Mutations in a nanobody designed against an archaeal putative adenylate kinase

The target is a putative adenylate kinase from a Thermoprotei archaeon.

Target sequence: MSSKNSKVNRIIITGTPGVGKTSVSKKVASILNAKYVNLAEFVKSNKLFLEYDNELNSYIIDEEKTRKTLRRLLREYSRVVVDTHILTVFDPNAVDLAIVLRLNPKILLKRLKERNYSLSKIKVNIQAEMLGVCLSEAVEIFGLDKVAEVDTTARNLEEVVREVLNAIDHPNKYRPGKVDWSQLIYDDELMKYLV

Starting nanobody, numbered sequentially along the chain: QVQLVESGGGLVQPGGSLRLSCAASRSLISVVITGWYRQAPGKERESVASHYVLGSPEYADSVKGRFTISRDNAKNTVYLQMNSLKPEDTAVYYCTTWDLSFEQTSWGQGTQVTVSS

The two are predicted to dock like this:
């Protein structure tokens, strides 16, 4: 057992798309012997959507049905790790800790390009990480006391997993507000995605 | 999803001004793009203004210098200030937001703007 904090059993791992949530969440769940849930797959497999939007090539989530189903899931297992950047579908009282992974936007840019994201999709994700959108939303939904911030910059998977496990055991050491990318707004490479 | 309700439309004379408001049902904190579209009778819907949260606003050529998009996160509201209105600005105006959490655009029901002498 690599985490000793028995009060933290309903865990969300979140962050801007491309920060590495899935690999981190799977490894953390394995170490904790916790139920791993990818929210996007959960929505699809449980038919928790209202319709398919052909223009977006995506599903419109039934938020209320998803919230009810997630509440049941979170009660069913002794420990759960949910991998998602969608936070509005959670009952805040059903979640013990939301861990927000942060990544230097220059590194994030390289990853998004490797995924062949369109220019518009790269722009929205770079700007979201620059402003800390996922962090701010997590704090708004769950409150400051239920949010931990983990900087993944210059860390490999094993190192990030150790930081996440430590955040579960000692969430006060990972209080939001330690990662600030504002100085990067003047970076020549990133400027192409800020206009 | 975010529910959007536009207001501030109406009848105005050429050269007049209107300020459209778009109230969001919840926080705009995860909204990375805000926008306004319009649709005149018998025409296709067209983008009027768009604004990435960190970028400069972009406008259709037909409204540049006359229209200004803005947002007030504290009030969960998006605005379109429309000055020097012309009869060709007559349309239903729709507020839009693009939310990172859902990676989808939300649309309001629209508000009518009529510019006529």

All structures and outcomes here are model-based predictions, and none has been tested experimentally.

Candidate 1 carries L100W in CDR3 and is, by the model's reckoning, a stronger binder than the starting design. L100 lies against target P17, A128 and V133, with a backbone hydrogen bond to H85. Tryptophan loses that bond but keeps the packing, extends it to target T16, H85, V124 and C134, and hydrogen-bonds to N125. The large indole probably fills this mostly nonpolar pocket better. This becomes the current lead.

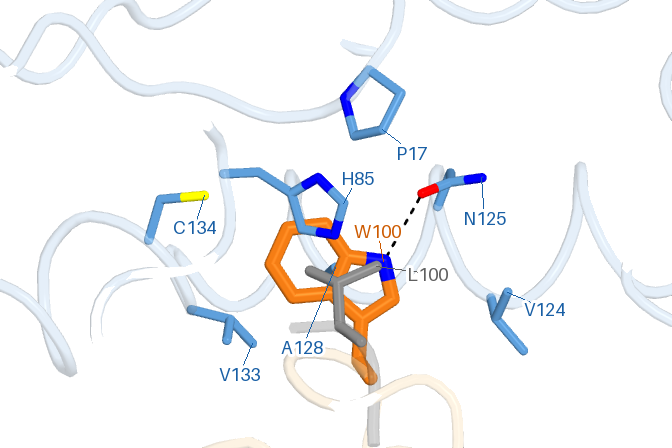
L100W beside target P17, H85, V124, N125 and V133, with the old side chain gray, the new one orange and target residues blue. These views use one predicted model apiece and draw its polar contacts as dashes; the discussion ignores those that don't recur across predictions.

Candidate 2 combines S27Y in CDR1 with V53L in CDR2, and modeling suggests a large loss of affinity. S27 grazes target E140, whereas tyrosine finds no lasting partner. Leucine, like V53, rests on target L131. The binder shifts, losing contacts from Y52, G55 and S101 to target Q127, L194 and E137, respectively. Either mutation could be responsible, and neither is kept.

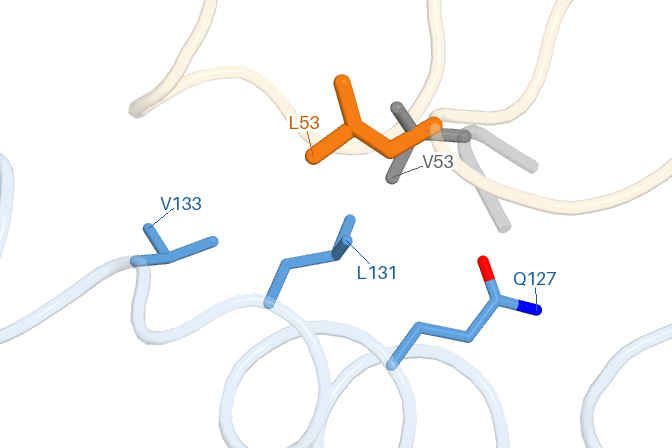
V53L with target Q127, L131 and V133.

After V32L in CDR1, candidate 3 is expected to show lower affinity than the current lead. Leucine keeps valine's contact with target V124 and adds A128, but binder Q104 comes away from target I60. The longer side chain may disturb the fit elsewhere, so valine stays.

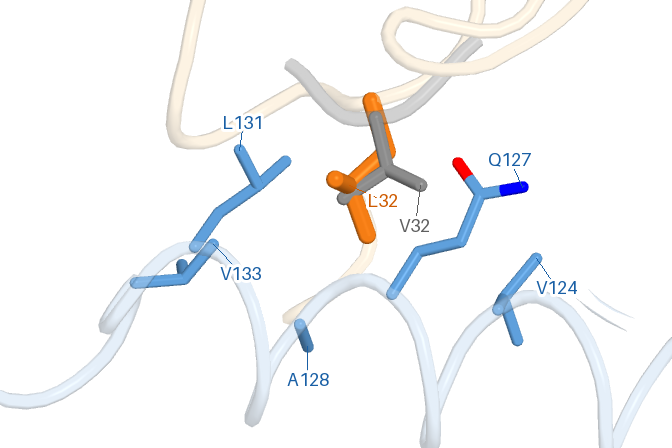
V32L with target V124, A128 and L131.

E103L, applied to CDR3 in candidate 4, yields a far looser predicted binder. Glutamate only brushes target L56, S58 and H85, yet with leucine the model cannot place the nanobody reliably. Such light contacts do not explain the loss. The mutation is dropped.

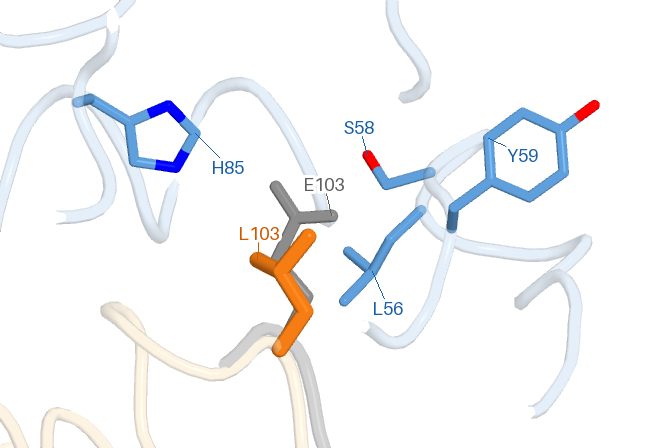
E103L with target L56, S58 and H85.

With I29Y in CDR1 and Y52I in CDR2, the modeled interaction of candidate 5 is severely undermined. In the current lead, I29 lies against target S136 and E140, and Y52 against K123, V124 and Q127. The variant has no dependable binding pose, so neither new contacts nor individual effects can be judged. Both mutations are discarded.

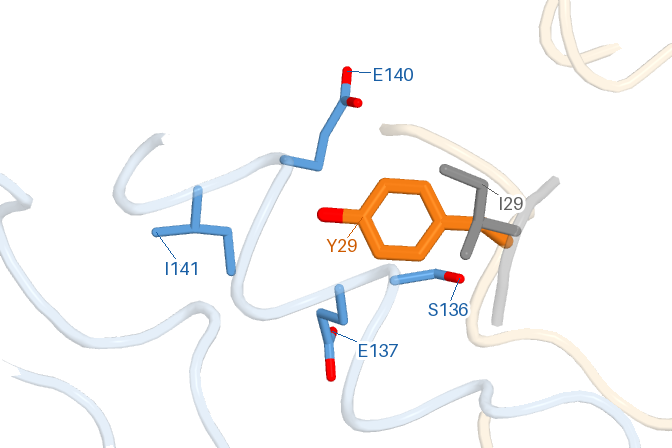
I29Y with target S136, E137 and E140.

Candidate 6, with F102Y in CDR3, is computed to be about as good a binder as the current lead. Phenylalanine packs against target E63 and T88. Tyrosine, with its added hydroxyl, hydrogen-bonds to both and packs against E63 and I86. The cost of taking polar groups out of water may offset these bonds. The current lead is unchanged.

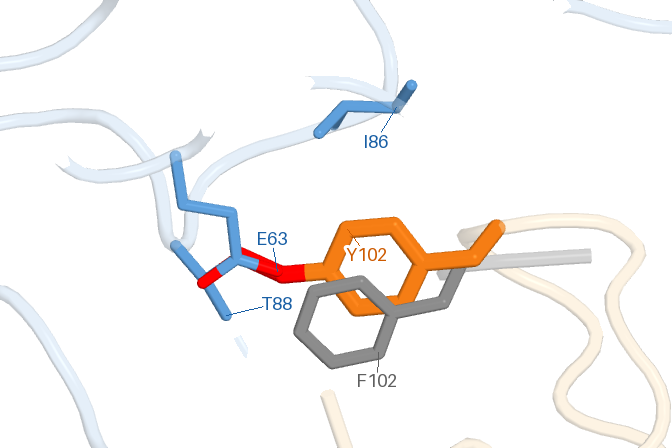
F102Y with target E63, I86 and T88.

Candidate 7 pairs G55S in CDR2 with F102Y, and modeling suggests that it gains affinity. G55 forms a backbone hydrogen bond with target L194. Serine also bonds to the L194 backbone, adds a hydrogen bond to target Q127 and touches V195. Y102 repeats its bonds to target E63 and T88. Since F102Y alone is neutral, the gain probably comes from the small, polar serine, alone or in concert with tyrosine. Both mutations enter the current lead.

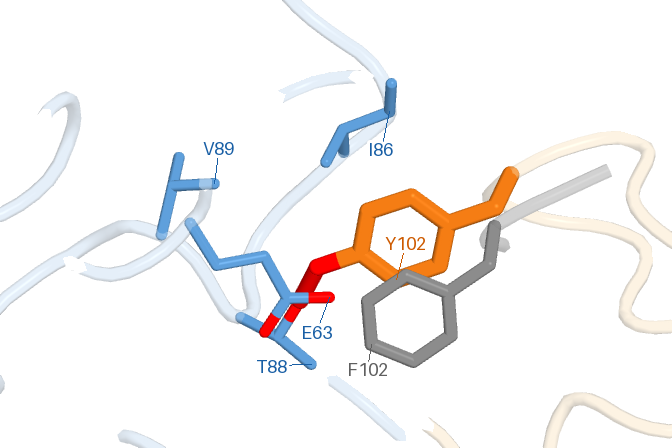
F102Y with target E63, I86, T88 and V89.

After R26A in CDR1, candidate 8 is predicted to show a steep loss of affinity. Arginine forms a salt bridge with target E63, while the short, uncharged alanine makes no stable contact. Neighboring S27 also loses its hydrogen bond to target E140. The charge pair appears to anchor this loop, and R26 is retained.

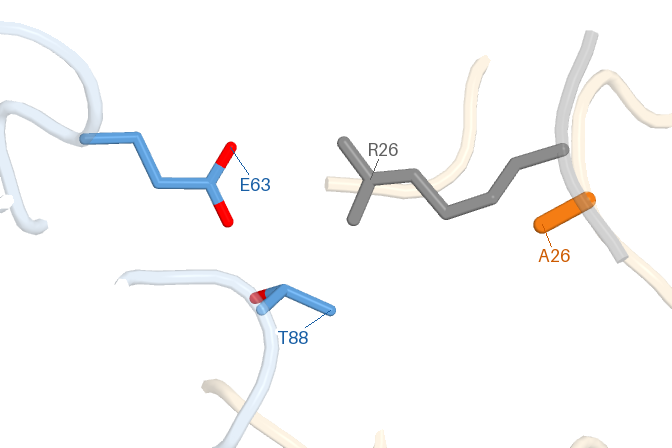
R26A with target E63 and T88.

S101Y, applied to CDR3 in candidate 9, yields a much looser binder in the model. Tyrosine preserves serine's hydrogen bonds to target H85 and E137 and adds packing against those residues, I86 and T88. Binder V32 reaches target A128, and binder E103 pairs with target K121. However, R26 loses its salt bridge, and S27 and I29 lose target E140 and S136, respectively. The bulky ring seems to win contacts at the expense of CDR1, so serine stays.

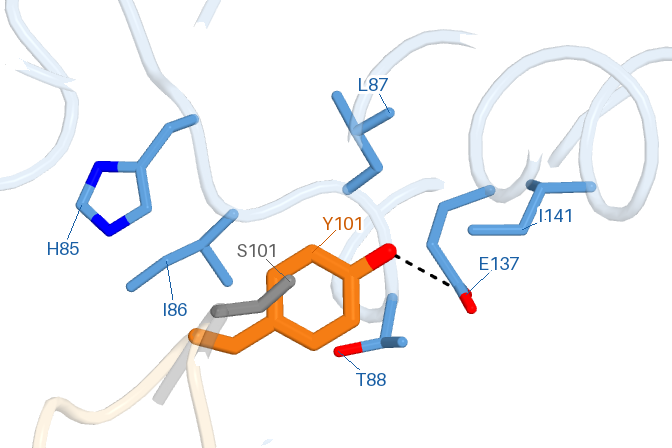
S101Y with target H85, I86, T88 and E137.

Due to Y52R and L54F, both in CDR2, the predicted interaction of candidate 10 is greatly weakened. Arginine trades tyrosine's contacts with target K123 and V124 for Q127. Phenylalanine keeps leucine's packing against target Q127, L131 and L194 and adds M130 and I185, but loses the backbone bond to Q127. Binder V53 and S55 also lose their bonds to Q127, and I33 leaves target V124, although binder E103 pairs with K121. Disrupted bonding around Q127 is a plausible cause, attributable to neither mutation individually. The pair is dropped.

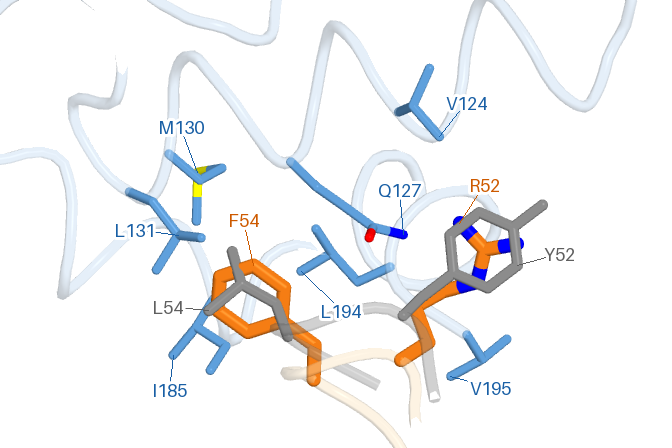
Y52R and L54F with target V124, Q127, M130, L131 and L194.

Candidate 11 carries R26Q and I29L in CDR1 and is, by the model's reckoning, a much weaker binder than the current lead. Neutral glutamine loses the salt bridge to target E63. Leucine gives up isoleucine's packing along target S136, E137 and E140 and merely skims V133, while binder Y102 leaves target I86. Given R26A, the lost charge could suffice, though I29L may contribute. Neither is kept.

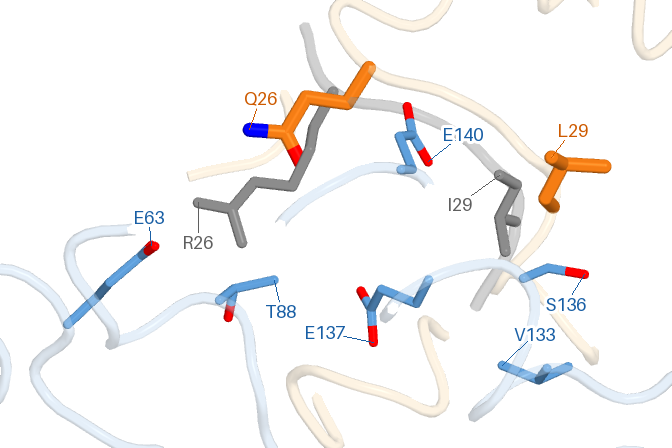
R26Q and I29L with target E63, V133, S136, E137 and E140.

Modeling suggests that, upon S30G in CDR1, candidate 12 loses considerable affinity. Serine only lightly touches target V133 and E137 here, and glycine only V133. Binder V32 and S101 gain contact with target A128 and I86, respectively, but the R26 salt bridge, the S27 bond to E140 and the I29 contact with S136 disappear. Glycine's flexibility may loosen the loop that positions them. S30 stays.

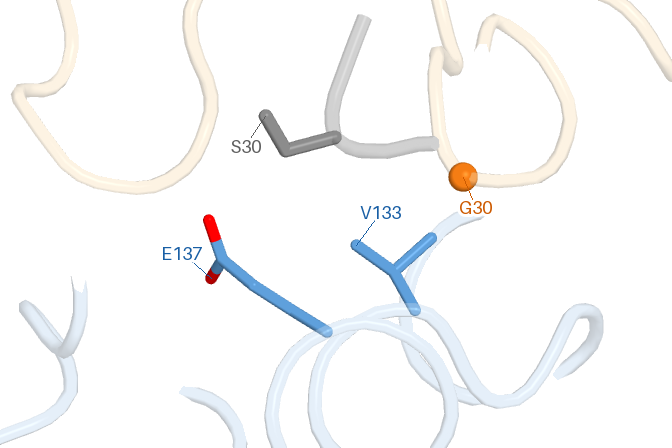
S30G with target V133 and E137.

After Y52L in CDR2, candidate 13 is expected to show a gain in affinity over the current lead. Tyrosine lies against target K123 and V124, and leucine against K123 and Q127. Binder L54 gains contact with target M130, while I33 leaves V124, V53 loses its backbone bond to Q127 and S55 leaves V195. These mixed changes do not clearly explain the gain, though leucine may sit better against this helix. This becomes the current lead.

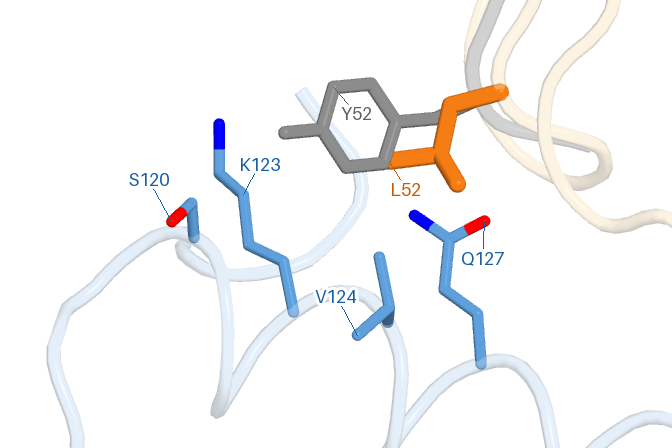
Y52L with target K123, V124 and Q127.

V53Y and L54H, applied to CDR2 in candidate 14, yield a far looser predicted binder. Tyrosine keeps valine's contact with target L131 and adds a backbone bond to Q127. Histidine retains only L131, losing leucine's contacts with target Q127, M130 and L194. Binder S55 regains target V195, but I29 leaves E140. The polar imidazole probably suits this hydrophobic patch poorly, although V53Y may share the blame. Both are discarded.

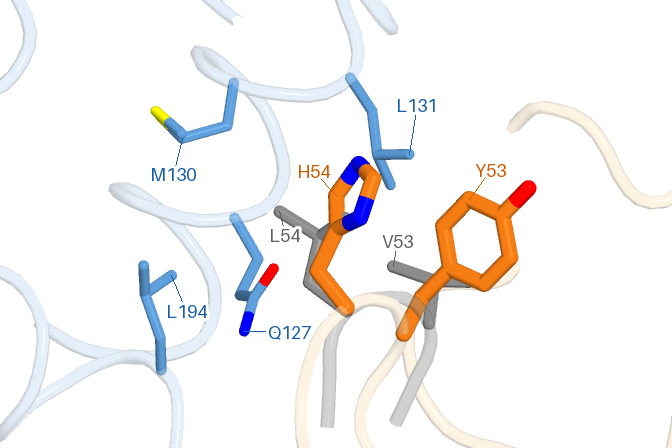
V53Y and L54H with target Q127, M130, L131 and L194.

Due to L54Y in CDR2, the computed interaction of candidate 15 is strongly undermined. Tyrosine keeps all of leucine's contacts and adds target I185, and binder Q104 gains a hydrogen bond to the backbone of target Y59. The contacts therefore do not explain the loss. With phenylalanine and histidine also present in poor candidates, the site may fit a branched aliphatic side chain better than a flat ring. L54 stays.

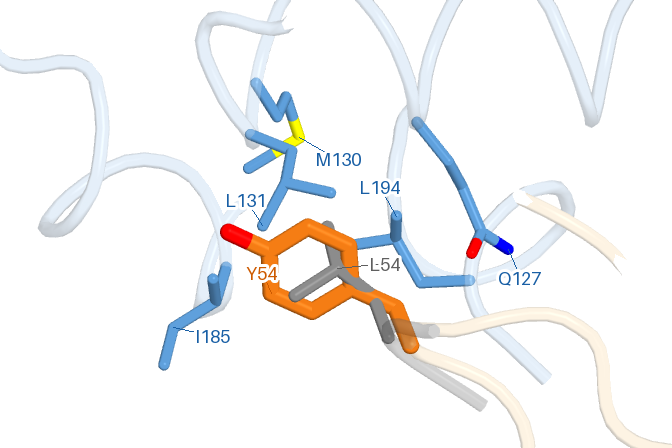
L54Y with target Q127, M130, L131, I185 and L194.

The best design is candidate 13, which carries Y52L, G55S, L100W and F102Y. It has a confidently modeled interface and is predicted to bind far better than the starting nanobody.

Final sequence: QVQLVESGGGLVQPGGSLRLSCAASRSLISVVITGWYRQAPGKERESVASHLVLSSPEYADSVKGRFTISRDNAKNTVYLQMNSLKPEDTAVYYCTTWDWSYEQTSWGQGTQVTVSS

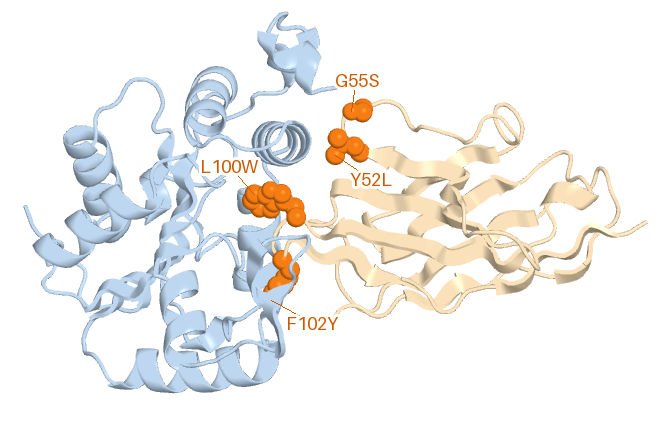
The final complex, with the target pale blue, the binder pale orange and side chains that differ from the start as orange spheres.

Against this target, the predictions favor tryptophan at binder position 100, filling the pocket around target P17, A128 and V133, and a positive charge at 26, paired with target E63. In CDR2 they favor leucine at 52 against the helix bearing target K123 and Q127, leucine at 54 against target M130, L131 and L194, and serine at 55 to bond with Q127 and the L194 backbone. Small polar serines suit binder positions 30 and 101 near target E137, and position 102 accepts phenylalanine or tyrosine. The predictions disfavor removing the charge at 26, glycine at 30, extra bulk at 32 or 101, rings at 54 and leucine in place of E103. Added contacts alone are a poor guide, particularly when CDR1 loses its hold on the target.